# Minibinder design against a DRBM domain-containing protein

The target was a DRBM domain-containing protein from Clupeocephala.

Target sequence: NEELPLLSAPPQVLKESGPPHMKSFLTRVSVGEFSAEGEGNSKKLSKKRAALSILQDLKKLPFTPLPRLNSPRPPTSR

Starting binder: SPPMSRPEAILNRINLLIRFAMPYVKISEGDPEAIRVINEVEKEVDEDIKRLEKILPKEEVEKIKKFAKEEFKKIRKEFEELMAEAKAAAND

Co-folded model of the target and the binder:
Amino acid sequence: NEELPLLSAPPQVLKESGPPHMKSFLTRVSVGEFSAEGEGNSKKLSKKRAALSILQDLKKLPFTPLPRLNSPRPPTSR
Amino acid sequence: SPPMSRPEAILNRINLLIRFAMPYVKISEGDPEAIRVINEVEKEVDEDIKRLEKILPKEEVEKIKKFAKEEFKKIRKEFEELMAEAKAAAND
């Protein structure tokens, strides 16, 4: 409480579908301008999958080095 | 191609990774496996800070390191509290 809030909006369960023994939950999670949806057979799993999808998106941001971008050199061949 | 400079893009990612971590901890509801994700995120932040060490003055990098350390201290404290709550609830 003493720190600035760093949390995005709370996870939103968007949809619950399927019969009682085969329920499916679709959940949206947001961090800043990034959001993702995840689906799972429990609310907890759908939230977890949505959050992990955001993490993968963050790891892909453009400053991340690309293979062979700076040094397109054959590994050997001499 | 992003409009940000390379140091700005790296800083933006550090901020986003830190902002991701607390919501993830809350979503985990005390699941002990969440520690692996917290460790992964902190490692990504540390690697980004190393990238900044090559670009920014040491003074600025040290401020960023201190900020990150304090944020992860808060994140891990929240995680420990949630694990304790989950354990207490399971024992009811």

All structures and effects on binding reported here were computed, not measured.

## 1. p.Arg19Gly and p.Glu40Asp

With p.Arg19Gly in helix 1 and p.Glu40Asp in helix 2, predicted affinity stayed about level with the starting design, which remained the baseline (the best design so far). Binder Arg19 had rested against target Leu6, whereas glycine only grazed target Pro5. The shorter Asp40 kept the salt bridge to target Lys59. Binder Ser28 lost its backbone hydrogen bond to target Lys44. The Arg19 side chain appeared dispensable here.

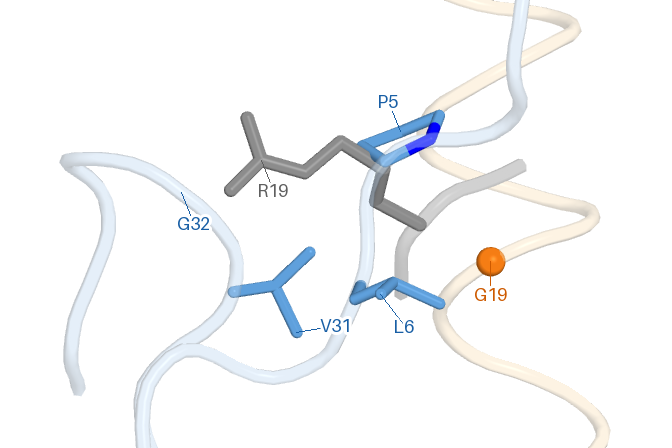
The p.Arg19Gly swap near target Pro5 and Leu6, with the old side chain gray, the new one orange and target residues blue. Here and below, any dashes link polar atoms that lie close in one sampled model; some don't hold up in repeat predictions, and the text doesn't count them.

## 2. p.Arg19Trp and p.Val41Trp

In the p.Arg19Trp and p.Val41Trp variant, the modelled interaction was greatly weakened, and both swaps were dropped. Binder Arg19 had contacted target Leu6, and Val41, in helix 2, had contacted target Leu55. The variant could not be placed reliably on the target. One or both bulky rings may have lacked room.

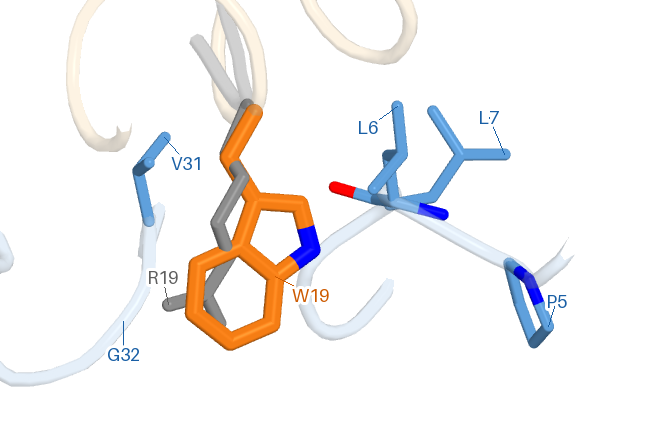
The p.Arg19Trp swap laid onto the baseline's pose, near target Leu6 and Leu7.

## 3. p.Leu17Ser and p.Pro23Leu

Together, p.Leu17Ser and p.Pro23Leu, both in helix 1, were predicted to strengthen binding, and the variant became the baseline. Binder Pro23 had touched target Leu7, while leucine reached target Pro11 and the strand residue Val29. Ser17 gave up most of the old leucine's contact with target Leu58. Binder Leu16 gained target Val31, and Arg19 left target Leu6. Leucine suits both a helix and a nonpolar patch, making position 23 a plausible source of the gain, although neither swap was tested alone.

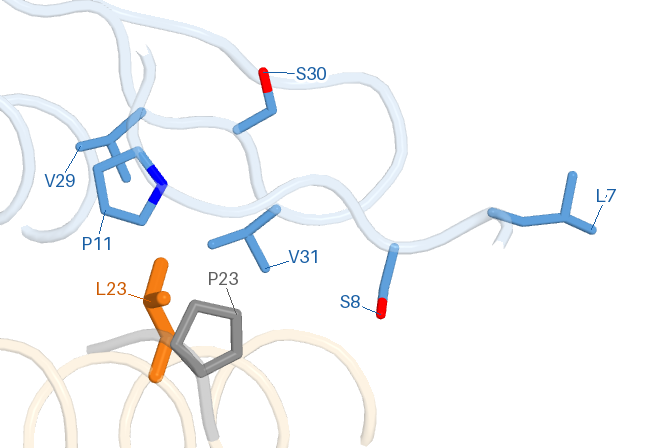
The p.Pro23Leu swap near target Leu7, Pro11 and Val29.

## 4. p.Arg13Leu and p.Ser28His

Put simply, p.Arg13Leu with p.Ser28His was expected to make the binder stick far less tightly, and neither was kept. In helix 1, Arg13 had hydrogen-bonded to the backbone of target Leu58 and Lys59 and lain against target Leu61 and Phe63. Binder Ser28 had made a backbone hydrogen bond to target Lys44. No dependable binding geometry emerged. Leucine's side chain cannot form hydrogen bonds, and histidine may have crowded the other site.

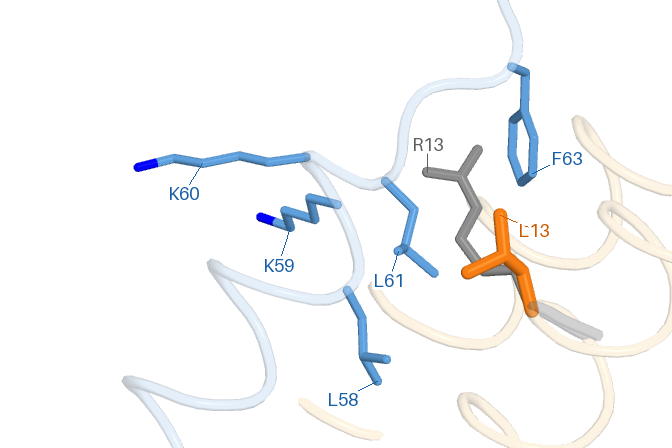
The p.Arg13Leu swap laid onto the baseline's pose, near target Leu58, Lys59 and Phe63.

## 5. p.Phe20Ala and p.Ile27Val

According to the model, p.Phe20Ala with p.Ile27Val likely enhanced binding, and both joined the baseline. Both shrank side chains on helix 1. Phe20 had covered target Val31, Ala51, Leu55 and Leu58, of which alanine kept only Leu55. Position 27 traded target Pro11 for Lys48 while keeping Lys47.

Nearby, binder Arg19 gained target Val31, Tyr24 gained target Lys48, and Leu23 exchanged target Pro11 for Ala51. The smaller side chains may have let the helix settle more snugly against the target.

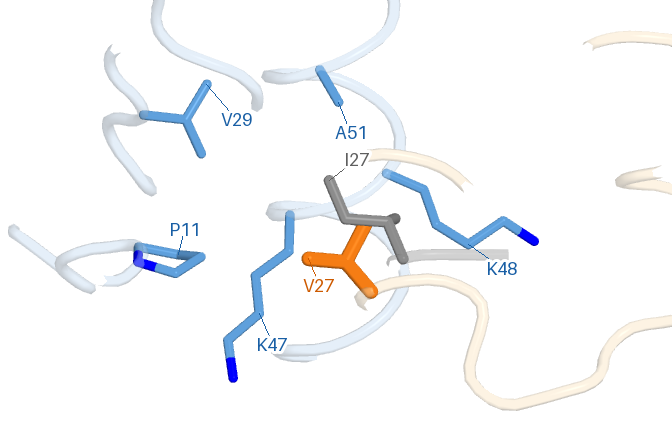
The p.Ile27Val swap near target Pro11, Lys47 and Lys48.

## 6. p.Tyr24Asp and p.Val27Asp

Placed in the baseline, p.Tyr24Asp and p.Val27Asp shifted predicted binding very unfavorably and were discarded. Binder Tyr24 had lain across target Lys48, Ala51 and Leu52, and Val27 against target Lys47 and Lys48. The variant's placement was too uncertain to assign contacts. Although lysines end in a positive charge, their stems are nonpolar, so the aspartates probably removed useful packing and put charge where it was hard to hydrate.

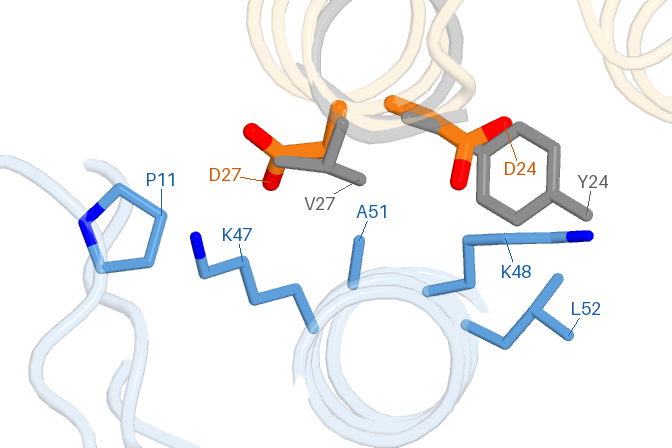
The p.Tyr24Asp and p.Val27Asp swaps laid onto the baseline's pose, near target Lys47, Lys48 and Leu52.

## 7. p.Glu44Asp and p.Glu78Ser

The predicted affinity of the p.Glu44Asp and p.Glu78Ser variant was about level with the baseline, which was retained. In helix 2, Glu44 had both leaned on target Lys59 and formed a salt bridge with it, but the shorter aspartate hardly reached it. Position 78, in helix 3, made no consistent target contact with either residue. The salt bridge seemed to contribute little.

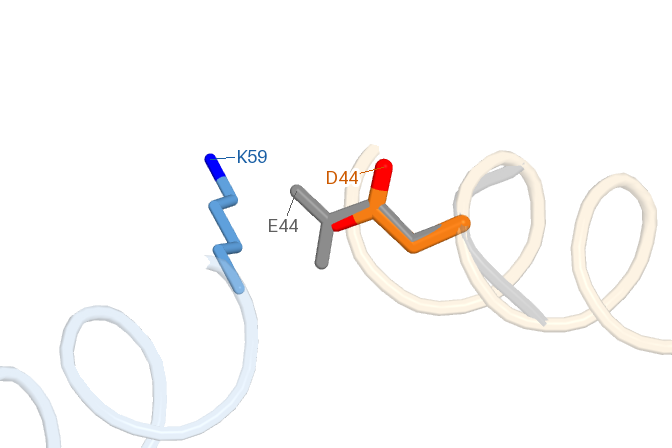
The p.Glu44Asp swap near target Lys59, with the old binder laid onto the new pose.

## 8. p.Arg13Gln and p.Leu23Ala

With p.Arg13Gln and p.Leu23Ala, the computed interaction was much weaker, and the pair was set aside. Binder Gln13 kept the hydrogen bond to target Leu58's backbone and the contact with Phe63, but lost the bond to Lys59 and the packing against Leu58. Ala23 no longer reached target Val29 or Ala51. Binder Tyr24 picked up target Leu55, while Ser28 and Asp31 lost their bonds to target Lys44. Either shortened side chain could have loosened helix 1's hold.

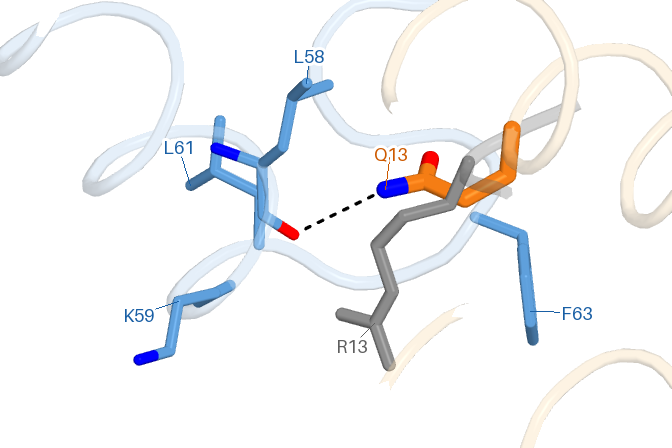
The p.Arg13Gln swap near target Leu58, Lys59 and Phe63.

## 9. p.Ser17Leu and p.Glu78Met

The combination of p.Ser17Leu and p.Glu78Met was predicted to leave binding about unchanged and was not adopted. Binder Ser17 had only brushed target Leu55 and Leu58, and leucine restored packing against Leu58. Binder Met78 made no lasting target contact, and Glu44 lost its salt bridge to target Lys59. This apparent indifference at position 17 pointed to Leu23 as the likelier contributor in trial 3.

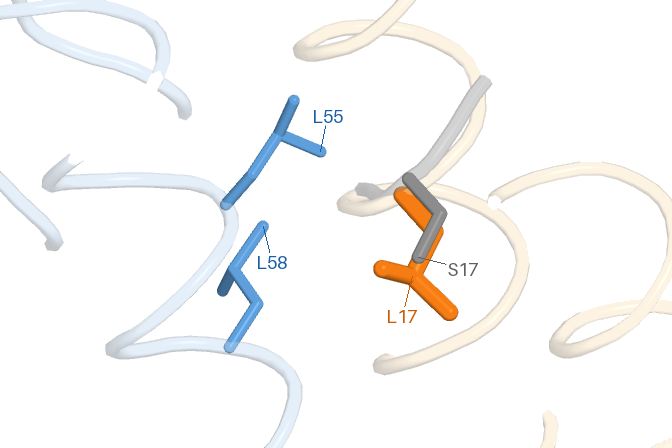
The p.Ser17Leu swap near target Leu55 and Leu58.

## 10. p.Ser17Gly and p.Ala20Gly

Introducing p.Ser17Gly and p.Ala20Gly made the binder stick less tightly in the model, so the baseline stood. Binder Gly17 skimmed target Leu55 and Leu58 much as serine had. At position 20, alanine's packing against target Leu55 gave way to faint contact with Val31 and Leu55. The lost methyl group may have mattered, and two glycines could also have destabilized helix 1.

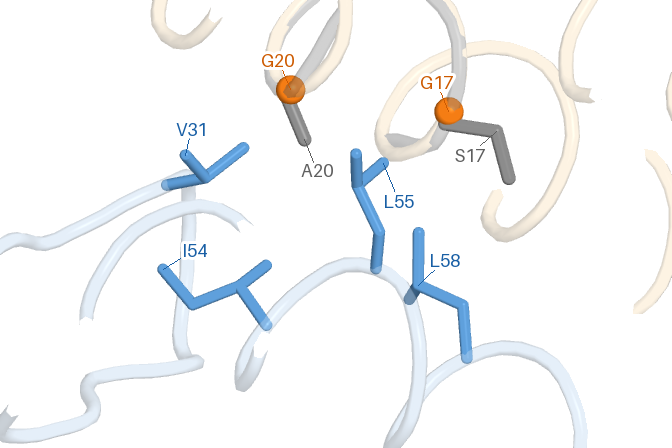
The p.Ser17Gly and p.Ala20Gly swaps near target Val31, Leu55 and Leu58.

## 11. p.Arg13Met and p.Arg19Gln

The model indicated that p.Arg13Met with p.Arg19Gln likely diminished binding, and neither was carried forward. Binder Met13 lay against target Phe34 and Leu58 but lacked arginine's hydrogen bonds to the target backbone and its contact with Phe63. Gln19 kept the contact with target Val31. Binder Leu23 gained target Pro11, and Glu44 lost its salt bridge to target Lys59. Position 13 was the likelier cause, with nonpolar packing apparently unable to replace its hydrogen bonds.

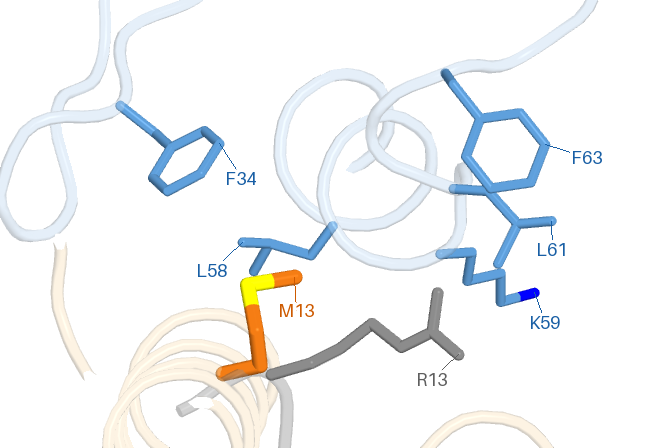
The p.Arg13Met swap near target Phe34, Leu58, Lys59 and Phe63.

## 12. p.Arg19His and p.Asp31Leu

Added to the baseline, p.Arg19His and p.Asp31Leu moved computed binding sharply in the unfavorable direction and were dropped. Binder His19 retained little of arginine's contact with target Val31. Asp31, in the loop after helix 1, had formed salt bridges with target Lys44 and Lys48, which leucine merely grazed. Binder Ser28 also lost its hold on both lysines. Since position 19 had tolerated glycine in trial 1, the missing negative charge was the more plausible explanation.

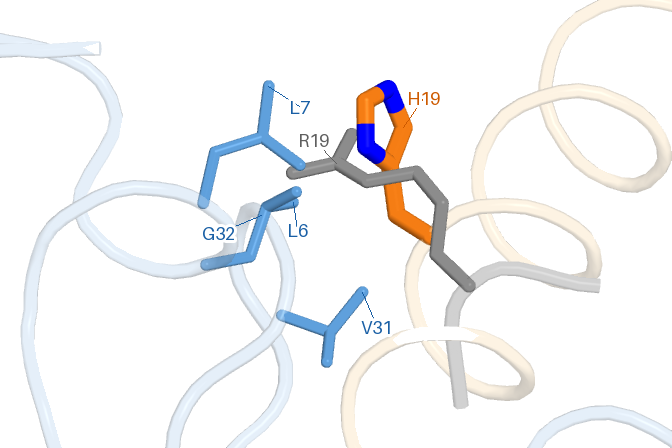
The p.Arg19His swap near target Val31 and Gly32.

## 13. p.Ser28Thr and p.Glu33Asp

The modelled affinity of the p.Ser28Thr and p.Glu33Asp variant sank below the baseline, which stayed in place. Binder Thr28 still touched target Lys48 but lost the backbone hydrogen bond to Lys44. In helix 2, Asp33 fell short of the salt bridge that glutamate had made with target Lys48. Binder Val27 also lost target Lys48, and Asp31 lost its bridge to target Lys44. Even conservative swaps seemed to disturb the fit around these lysines.

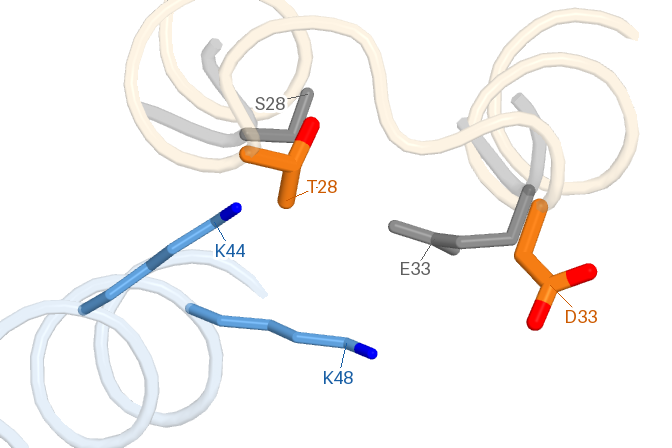
The p.Ser28Thr and p.Glu33Asp swaps near target Lys44 and Lys48.

## 14. p.Val27Ile and p.Arg76Tyr

In the p.Val27Ile and p.Arg76Tyr variant, the predicted interaction was strongly weakened, and both swaps were discarded. Binder Ile27 kept target Lys47 and Lys48 and added Pro11. However, binder Leu23 lost target Ala51, Ser28 lost target Lys48, and Asp31 lost its bridge to target Lys44. The extra bulk may have displaced the helix end. Position 76, in helix 3, had no stable target contact before or after, but an indirect effect could not be excluded.

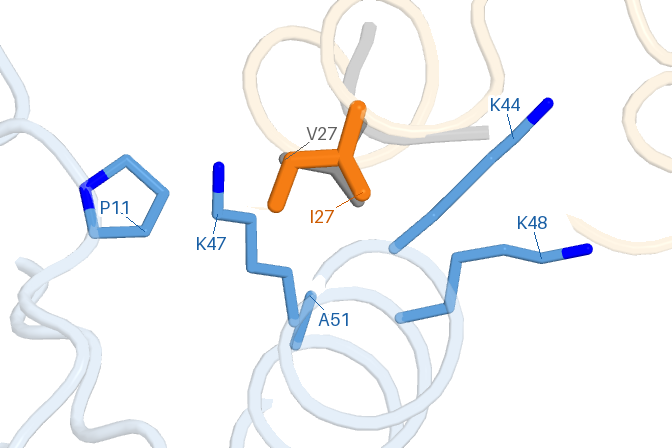
The p.Val27Ile swap near target Pro11, Lys47 and Lys48.

## 15. p.Tyr24Met and p.Arg51Trp

The pair p.Tyr24Met and p.Arg51Trp was predicted to weaken binding greatly and was not kept. Binder Met24 touched target Lys48, Ala51 and Leu52, just as tyrosine had. In helix 2, Trp51 lost arginine's contact with target Phe63. Binder Ser28 lost target Lys48, while Glu29 and Asp31 lost their packing and salt bridge, respectively, with target Lys44. A flexible methionine may have braced this region less well than a ring, but the contacts did not show which swap mattered more.

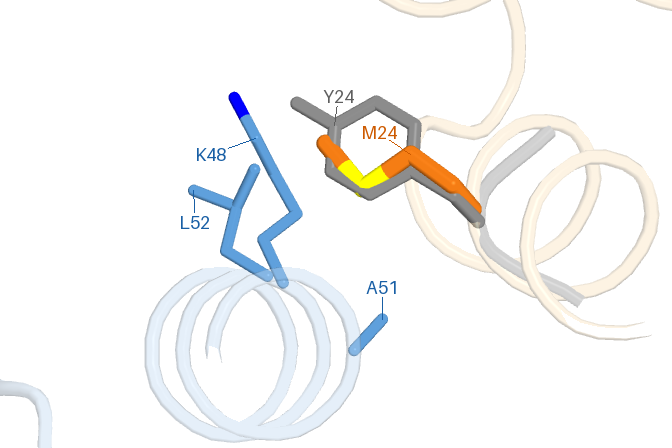
The p.Tyr24Met swap near target Lys48, Ala51 and Leu52.

## 16. p.Glu29Asp and p.Val41Glu

With p.Glu29Asp and p.Val41Glu, the binder was expected to stick less tightly, and the baseline was retained. In the binder's loop, Asp29 kept little of glutamate's contact with target Lys44. Binder Glu41 still met target Leu55, but set a charge beside that nonpolar side chain, a likely cost. Binder Tyr24 gained target Leu55, while Asp31 and Glu44 lost their salt bridges to target Lys44 and Lys59, respectively.

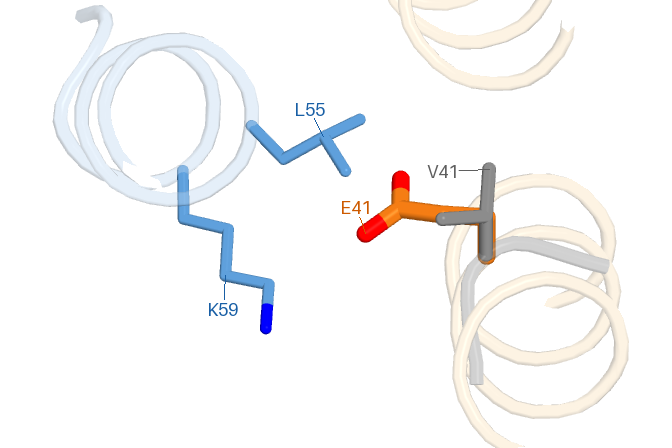
The p.Val41Glu swap near target Leu55 and Lys59.

## The final design

The best design came from trial 5 and carried p.Leu17Ser, p.Phe20Ala, p.Pro23Leu and p.Ile27Val. It was predicted to bind far better than the start, with a confidently modelled interface.

Final binder: SPPMSRPEAILNRINLSIRAAMLYVKVSEGDPEAIRVINEVEKEVDEDIKRLEKILPKEEVEKIKKFAKEEFKKIRKEFEELMAEAKAAAND

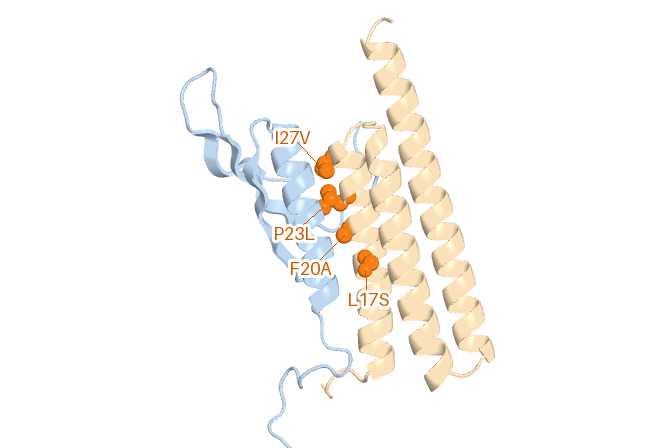
The final complex, with the target pale blue, the binder pale orange and side chains that differ from the start as orange spheres.

## What the predictions favored

Because swaps came in pairs, preferences at single positions remained inferences. The predictions favored a closely fitted binder helix 1, with Leu16 against target Val31, Phe34 and Leu58, a small Ala20 against target Leu55, and Leu23 against target Val29 and Ala51. Aromatic Tyr24 and compact Val27 suited the target helix from Lys47 to Leu52, and nonpolar Val41 suited target Leu55.

Polar contacts flanked this core. At one end, binder Arg13 bonded to the backbone of target Leu58 and Lys59, and joined Arg6, Ile10 and Arg51 around target Phe63. At the other, the binder's small Ser28 and acidic Glu29, Asp31 and Glu33 engaged target Lys44 and Lys48.

The predictions argued against replacing binder Arg13, shortening Leu23, putting charge at 24, 27 or 41, adding bulk at 27, 28 or 41, pairing glycines at 17 and 20, or disturbing the acidic residues facing target Lys44 and Lys48. They tolerated serine or leucine at binder position 17, glycine at 19 in the starting design, aspartate at 40 or 44, and serine or methionine at 78.